Designing a minibinder against a RelE/StbE family toxin

The target is a bacterial toxin of the RelE/StbE addiction module family.

Target sequence: MDSFDVIISPKALSQLNDYIDYLQYTLLNDQAAYNVWQDALETREQLSKVAGSLKFCAHPQLKKNGYRAIHFMRHRYLMLYRVEGTTAYVDAVYHQLQDYENTFADELKH

The binder is a helical protein of 70 residues, starting from: MEREERRRRFRERLRRFAEFLGRVAGEEAREIAEEFIEEVEKNGDPEDPFEVMLEILEKYREVQKEKAKR

In silico complex, binder last:
Amino acid sequence: MDSFDVIISPKALSQLNDYIDYLQYTLLNDQAAYNVWQDALETREQLSKVAGSLKFCAHPQLKKNGYRAIHFMRHRYLMLYRVEGTTAYVDAVYHQLQDYENTFADELKH
Amino acid sequence: MEREERRRRFRERLRRFAEFLGRVAGEEAREIAEEFIEEVEKNGDPEDPFEVMLEILEKYREVQKEKAKR
Repeated sequence: MDSFDVIISPKALSQLNDYIDYLQYTLLNDQAAYNVWQDALETREQLSKVAGSLKFCAHPQLKKNGYRAIHFMRHRYLMLYRVEGTTAYVDAVYHQLQDYENTFADELKH
Repeated sequence: MEREERRRRFRERLRRFAEFLGRVAGEEAREIAEEFIEEVEKNGDPEDPFEVMLEILEKYREVQKEKAKR
């Protein structure tokens, strides 16, 4: 039973596509690109089940605004999302090694 | 950018995605993608191309699940 609808923002989708394009067009690795696409779909499915039970981000500004992170199942990417009612809004996608909480928090101020 | 140019770029991006699926997942995946793209174009309400790509993958995944039940 799924508990949440998941909506992925245009920004989050663009970030994901940019990561995948690097694999596909720079590293010339169609299979790796496909694997990330599949993981994104599986991660969205998992999010629909667990969105309300994951911990908030540590950054005070993100925590105040209700942001949480869900990591991809087999890759070092993550989705930053927030829950409103029964909907999870994925507002960004980052690589795990980026300074993503500070980066996203700065975008929220503007 | 004009509406016609944006629609052409949108279709090109989706066609490249269909060709990509053909390379990594086979001709059936390409055919499913092209059929879905045709339906989106017929409805006249273009979506974000990345959202359409996710819907295509979801459709293909469901087709594979259905075949696995057989």

The site is mostly helical. One stretch of the target supplies Pro10, Leu13, Ser14, Asn17, Asp21, Gln24 and Tyr25, and another supplies Asp30, Gln31, Ala33, Tyr34, Trp37, Gln38, Leu41 and Arg44. The binder faces them with helices 1 and 3.

All structures and outcomes here are unverified predictions from a computed model. Every edit is in the binder, and each design is built on and compared with the parent, the best design so far.

Problem: Binder Phe20 rests against target Gln24, Asp30, Ala33, Tyr34 and Trp37. Binder Leu57 meets target Trp37 and Leu41, and binder Arg61 forms a salt bridge with target Glu45. What does Phe20Asp + Leu57Ala + Arg61Glu do?

Solution: The modelled interaction gets much weaker, with no reliable placement of the binder. Stripping hydrophobic surface and putting a carboxylate near target Asp30 are plausible causes, though the edits cannot be separated.

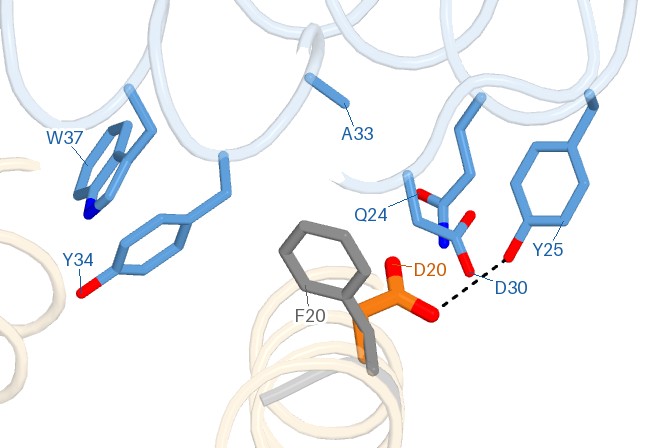
Phe20Asp near target Asp30, Tyr34 and Trp37, with the old side chain gray, the new one orange and target residues blue. Only one of the repeated predictions is pictured each time, with dashes for its possible hydrogen bonds; a bond that most other predictions lack is treated as absent in the text.

Problem: Binder Phe50 lies on target Leu13, Ser14 and Asn17, while binder Glu51 grazes target Leu13. How does Phe20Met + Phe50Leu + Glu51Asn fare?

Solution: It ranks lower. Binder Met20 keeps only target Asp30 and Tyr34, binder Leu50 loses target Ser14, and binder Asn51 remains peripheral. A flexible methionine probably covers less of the site than a flat ring.

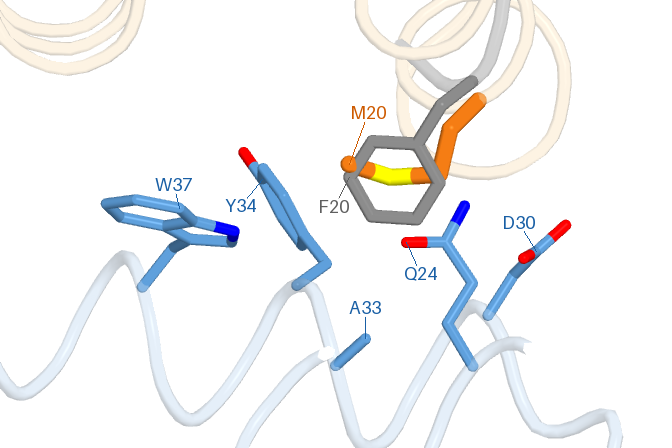
Phe20Met beside target Gln24, Asp30, Ala33, Tyr34 and Trp37.

Problem: What happens with Glu51Gln alone, at that light contact with target Leu13?

Solution: This is a predicted gain, and it becomes the parent. Binder Gln51 settles against target Leu13. A neutral amide of the same length is presumably easier to place beside a hydrocarbon than a charged group is.

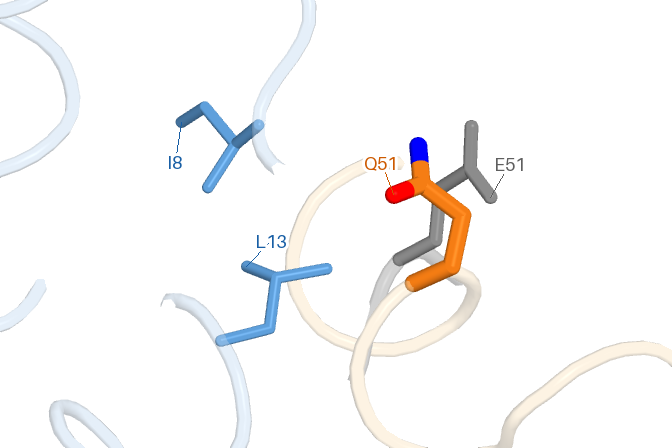
Glu51Gln near target Ile8 and Leu13.

Problem: Binder Arg13 hydrogen-bonds to target Asn17 and pairs with target Asp21. Binder Arg16 brushes target Tyr25, and binder Met53 leans on target Trp37. What follows from Arg13Asn + Arg16His + Met53Glu?

Solution: The design is expected to be a far weaker binder, and its position becomes uncertain. Asparagine cannot make the salt bridge, and glutamate brings charge to an aromatic surface, so either could contribute.

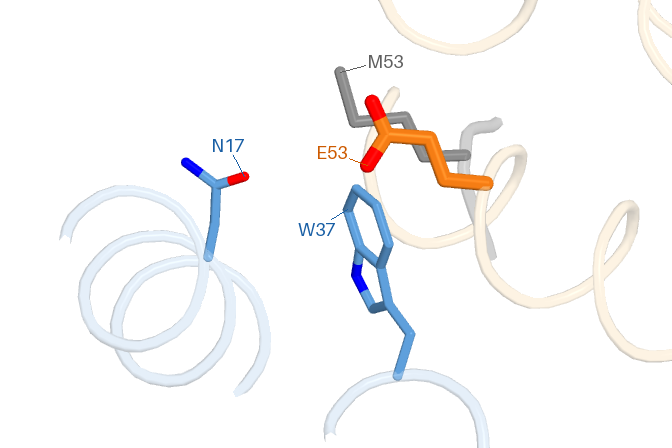
Met53Glu with target Asn17 and Trp37.

Problem: Binder Arg23 pairs with target Asp30, binder Gln51 sits on target Leu13, and binder Leu54 now contacts target Leu41 and Arg44. Where does Arg23Tyr + Gln51Asn + Leu54Ala rank?

Solution: It falls far below the parent, with no dependable binding arrangement. Removing a charge pair while shortening side chains on helix 3 may loosen both ends of the interface.

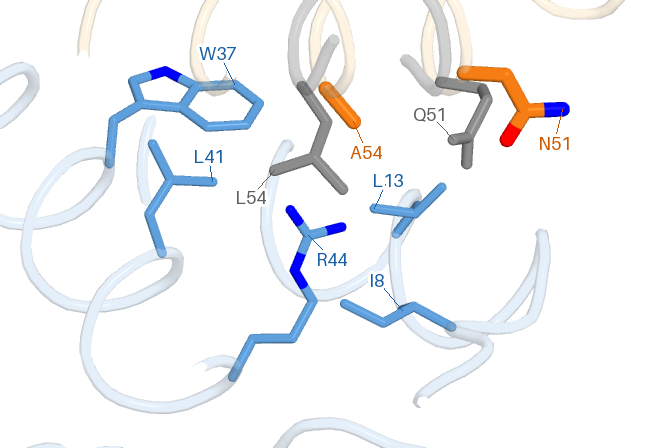
Leu54Ala + Gln51Asn laid onto the parent's pose, near target Leu13, Trp37, Leu41 and Arg44.

Problem: Binder Leu57 spans target Trp37 and Leu41. What is the effect of Leu57Val?

Solution: The modelled interaction gets weaker. Binder Val57 keeps target Leu41 but loses Trp37, which binder Leu54 picks up. In this parent, the shorter side chain seems unable to reach both partners.

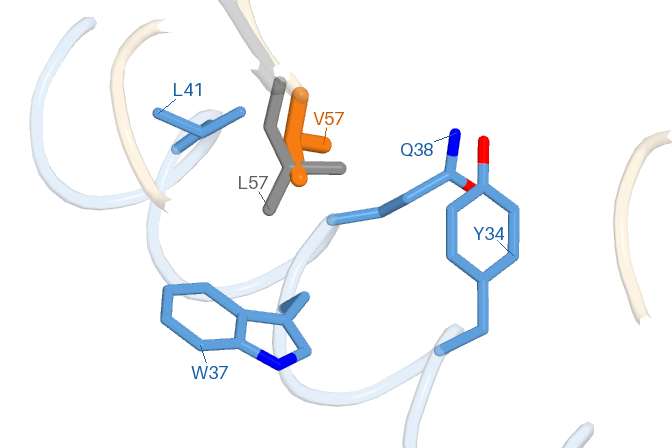
Leu57Val among target Tyr34, Trp37, Gln38 and Leu41.

Problem: Binder Val24 touches target Asp30 and Tyr34, and binder Glu58 forms a salt bridge with target Arg44. What about Val24His + Leu57His + Glu58Arg?

Solution: The combination is predicted to be very damaging, and the model cannot place it with confidence. Polar rings replace aliphatic side chains, and the new arginine would probably repel target Arg44.

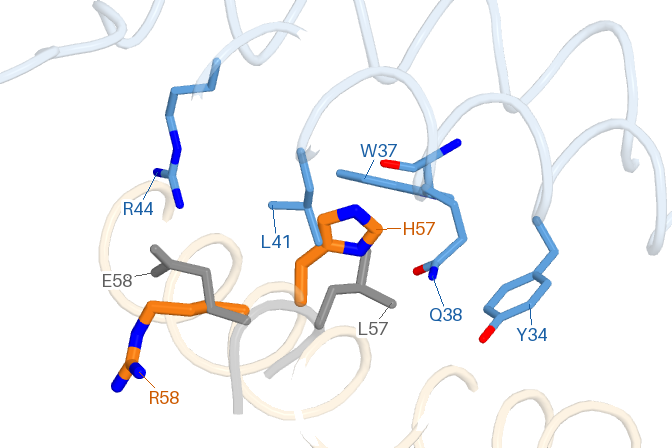
Leu57His + Glu58Arg laid onto the parent's pose, near target Trp37, Leu41 and Arg44.

Problem: Binder Arg13 engages target Asn17 and Asp21, binder Gln51 meets target Leu13, and binder Glu41 on helix 2 has no steady partner. How does Arg13Glu + Glu41Leu + Gln51Val compare?

Solution: It is a predicted loss. Binder Glu13 and Leu41 make no lasting target contact, and binder Val51 only skims target Leu13. The lost salt bridge and the shorter reach are both reasonable explanations.

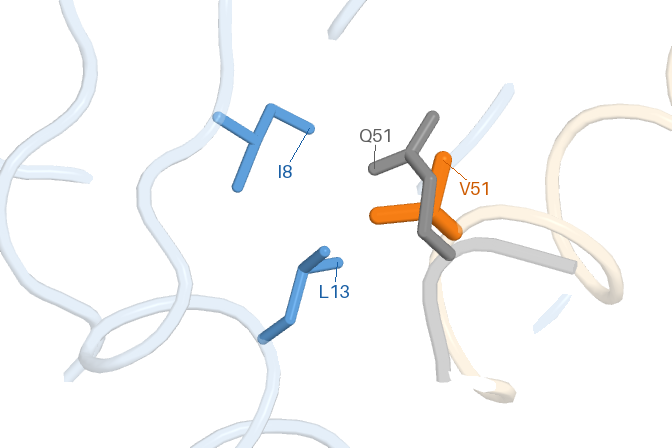
Gln51Val near target Ile8 and Leu13.

Problem: Binder Leu21 lies against target Tyr34, next to the patch covered by binder Phe20. Binder Phe50 covers target Leu13, Ser14 and Asn17. What comes of Phe20Met + Leu21Gln + Phe50Ile?

Solution: A much weaker binder is expected, with no well-defined pose. An earlier design with binder Met20 still found its place, so the accompanying edits likely add to the harm.

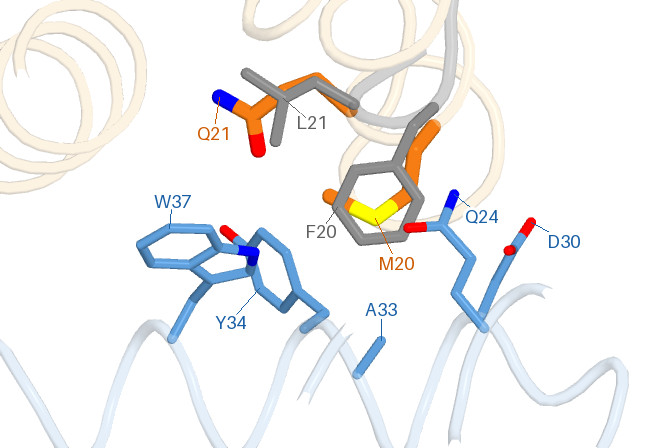
Phe20Met + Leu21Gln near target Asp30, Tyr34 and Trp37.

Problem: Binder Phe20 and Leu21 share target Tyr34, and binder Arg23 pairs with target Asp30. How does the model respond to Phe20Leu + Leu21Phe + Arg23Val?

Solution: The design ranks far lower, and its docking is unresolved. The swap preserves hydrophobicity but moves the ring, and valine removes the charge pair. Shape, charge or both may be responsible.

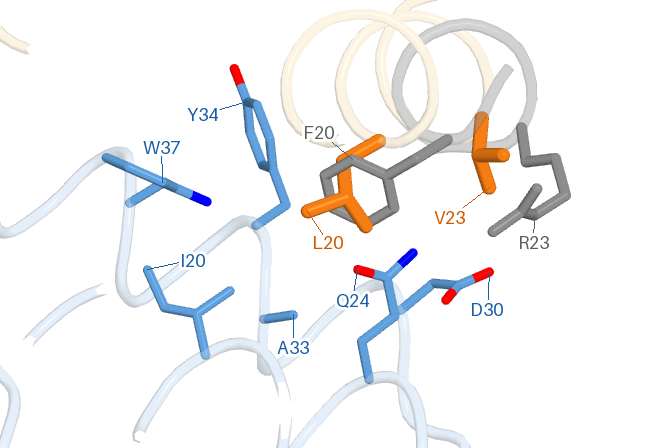
Phe20Leu + Arg23Val near target Gln24, Asp30, Tyr34 and Trp37.

Problem: Binder Phe20 reaches from target Gln24 across to Trp37. What does Phe20Gln do by itself?

Solution: The predicted loss is large, and no credible pose remains. This time one edit accounts for it. An amide probably cannot replace the broad nonpolar surface offered to target Ala33, Tyr34 and Trp37.

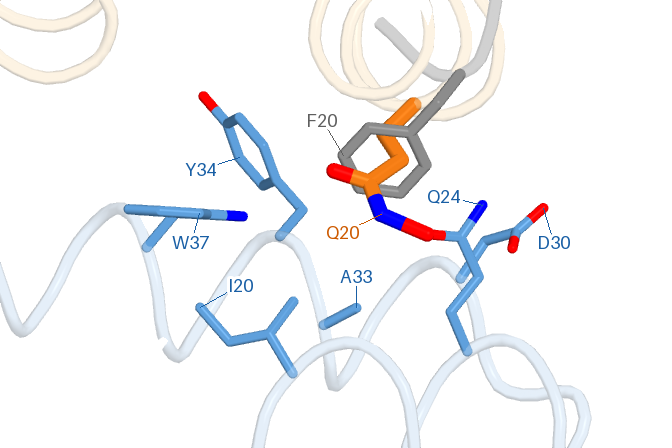
Phe20Gln among target Gln24, Asp30, Ala33, Tyr34 and Trp37.

Problem: Binder Leu21 has target Tyr34 as its partner. What does Leu21Asp do by itself?

Solution: It is predicted to be severely damaging, leaving the binder's placement in doubt. Burying aspartate against a ring would mean shedding water without gaining a countercharge, and it could also destabilize helix 1.

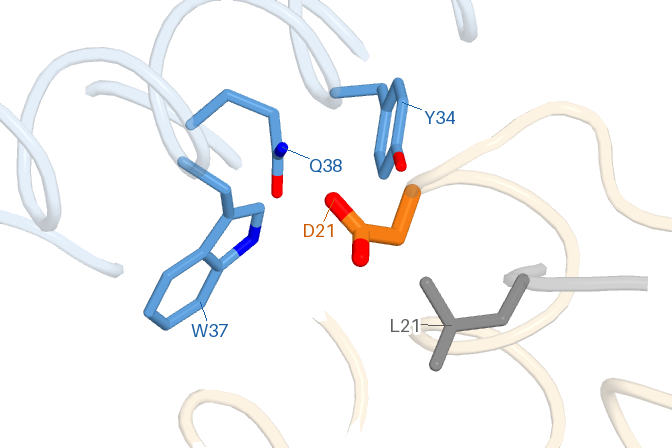
Leu21Asp laid onto the parent's pose, beside target Tyr34, Trp37 and Gln38.

Problem: Binder Arg16 grazes target Tyr25, while binder Phe20 and Met53 both contact target Trp37. How does Arg16Gln + Phe20Tyr + Met53Tyr turn out?

Solution: The modelled interaction weakens sharply, and the complex has no trustworthy geometry. The added hydroxyl at position 20 or the bulk at 53 might crowd the space around target Trp37.

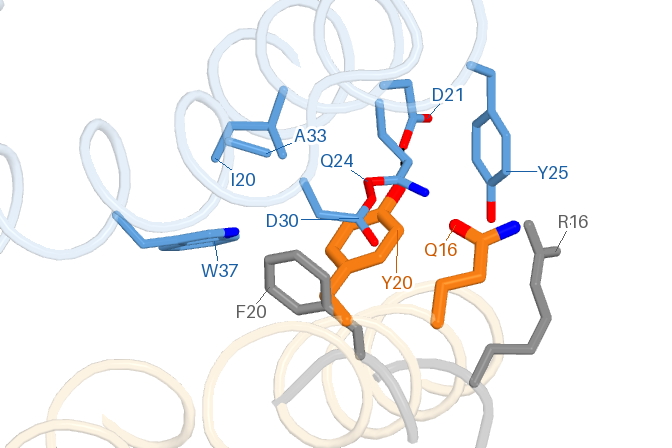
Phe20Tyr + Arg16Gln near target Gln24, Tyr25, Asp30 and Trp37.

Problem: Binder Asp48, in a loop, just reaches target Pro10. Binder Phe50 covers target Leu13, Ser14 and Asn17, and binder Arg61 pairs with target Glu45. What results from Asp48His + Phe50Ala + Arg61Glu?

Solution: This design is expected to be a stronger binder and becomes the parent. Binder His48 lies on target Pro10 and Leu13 and hydrogen-bonds to Ser14. Binder Ala50 keeps only target Leu13, and binder Glu61 trades the salt bridge for light contact with target Gln38 and Leu41.

Elsewhere, binder Leu54 gains target Trp37, binder Glu58 gains target Leu41, and binder Ala25 leaves target Tyr34. Histidine may take over surface vacated by phenylalanine, but no edit can be credited alone.

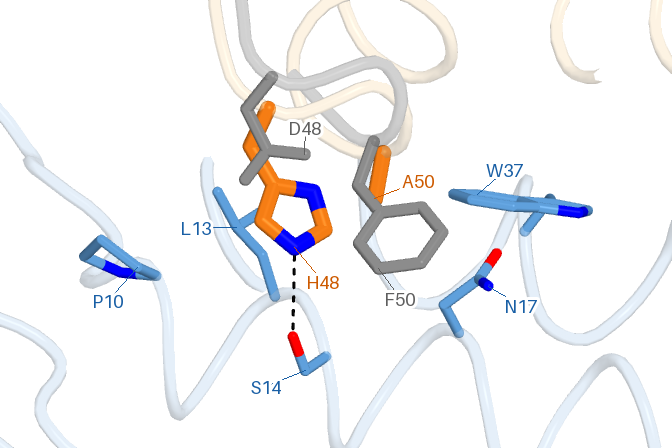
Phe50Ala + Asp48His near target Pro10, Leu13, Ser14 and Asn17.

Problem: Binder Leu14 has no steady target contact, binder Ala50 touches target Leu13, and binder Leu57 now rests on target Trp37. What does Leu14Met + Ala50Gly + Leu57Val bring?

Solution: The set is predicted to be advantageous and is carried forward. Binder Val57 meets target Tyr34, Trp37 and Leu41, binder Gly50 skims target Leu13, Asn17 and Trp37, and binder Met14 stays out of contact. Binder Val24 adds target Gln31, and binder Glu61 hydrogen-bonds to target Tyr34.

Leu57Val alone ranked lower in an earlier parent, so context seems to matter. Less bulk at position 50 may let helix 3 sit close enough for valine to fit.

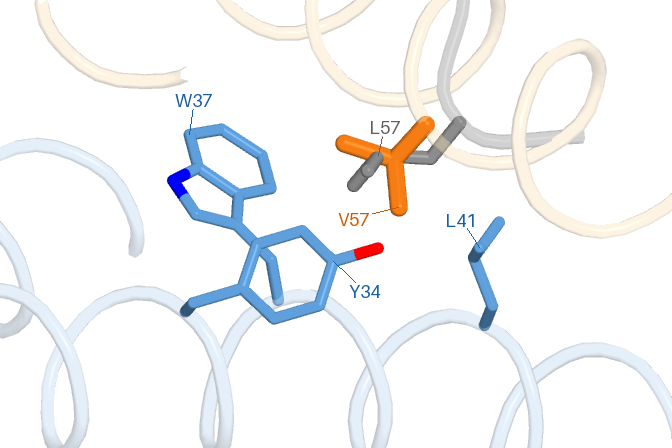
Leu57Val with target Tyr34, Trp37 and Leu41.

Problem: Binder Val24 contacts target Asp30, Gln31 and Tyr34. Binder His48 holds target Pro10, Leu13 and Ser14, and binder Glu58 engages target Leu41 and Arg44. Where does Val24Leu + His48Thr + Glu58Trp land?

Solution: It ranks far lower, without a convincing bound arrangement. The histidine ring and the salt bridge both go, and larger side chains at 24 and 58 may crowd the interface.

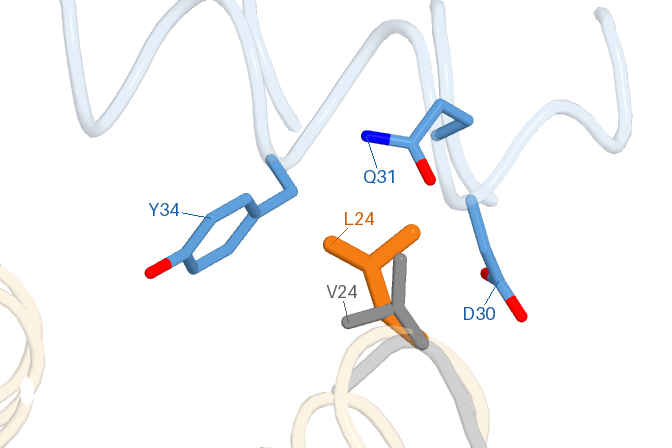
Val24Leu laid onto the parent's pose, near target Asp30, Gln31 and Tyr34.

Problem: Binder Phe17 rests on target Trp37, binder Leu21 on target Tyr34, and binder Glu58 pairs with target Arg44. What is predicted for Phe17Ile + Leu21Val + Glu58Gln?

Solution: The modelled interaction gets much weaker. Binder Ile17 and Val21 lose steady contact, probably for lack of reach. Binder Gln58 keeps target Leu41 and hydrogen-bonds to Arg44, whose salt bridge passes to binder Glu55. Other contacts shift too: binder Arg13 loses its bridge to target Asp21, and binder Val57 leaves target Trp37.

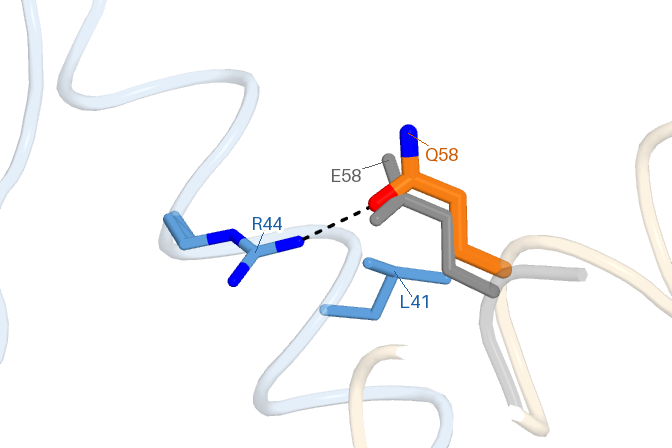
Glu58Gln beside target Leu41 and Arg44.

Problem: Binder Gln51 now only brushes target Leu13 and Arg44, binder Glu58 engages target Leu41 and Arg44, and binder Tyr60 grazes target Tyr34. How does Gln51Ile + Glu58Ile + Tyr60Phe fare?

Solution: The result is a large predicted loss. Binder Ile51 and Leu54 settle on target Leu13, and binder Phe60 stays marginal. Binder Ile58 keeps target Leu41 but has no salt bridge, while binder His48 loses target Leu13 and the Ser14 hydrogen bond. The added hydrophobic contact apparently fails to make up for these losses.

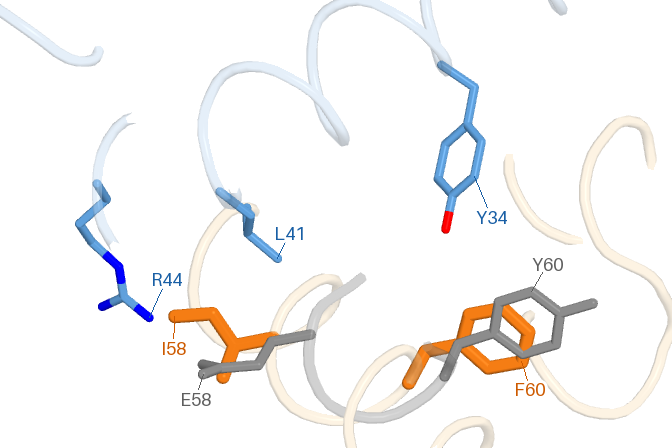
Glu58Ile + Tyr60Phe near target Tyr34, Leu41 and Arg44.

The best design overall carries Leu14Met + Asp48His + Phe50Gly + Glu51Gln + Leu57Val + Arg61Glu. It ranks far higher than the start, and its interface is predicted with confidence.

Final sequence: MEREERRRRFRERMRRFAEFLGRVAGEEAREIAEEFIEEVEKNGDPEHPGQVMLEIVEKYEEVQKEKAKR

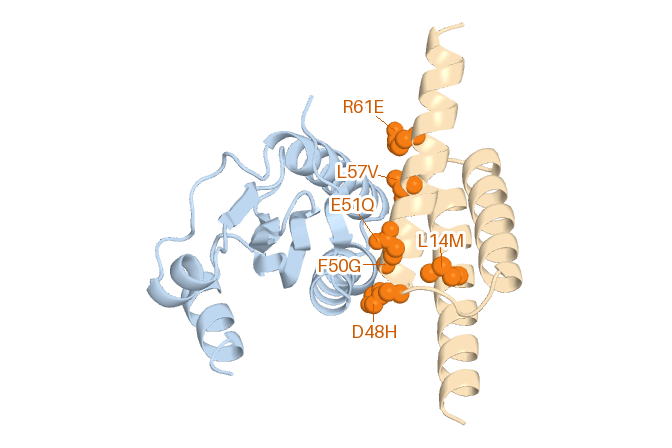
The whole final complex, with the target pale blue, the binder pale orange and side chains that differ from the start as orange spheres.

The predictions favor a nonpolar cover over target Tyr34, Trp37 and Leu41. Binder Phe20 and Leu21 have the clearest support, since a single polar replacement at either is very damaging in the model. Binder Phe17, Val24, Met53 and Leu54 complete the cover, with leucine or valine at 57 depending on the surrounding residues.

Around that core, the model favors binder Arg13 facing target Asp21, binder Arg23 facing target Asp30, and binder Glu58 facing target Arg44, though these were only tested in combinations. Near target Pro10, Leu13 and Ser14, it favors binder His48 together with a small residue at 50 and neutral glutamine at 51. Binder Glu61 ends up hydrogen-bonding to target Tyr34 and Gln38.

The predictions argue against putting charged or amide side chains in the core, shortening the residues of helix 1 that reach the target's aromatic rings, and trading the salt bridges at target Asp21, Asp30 and Arg44 for like charges or hydrophobic bulk.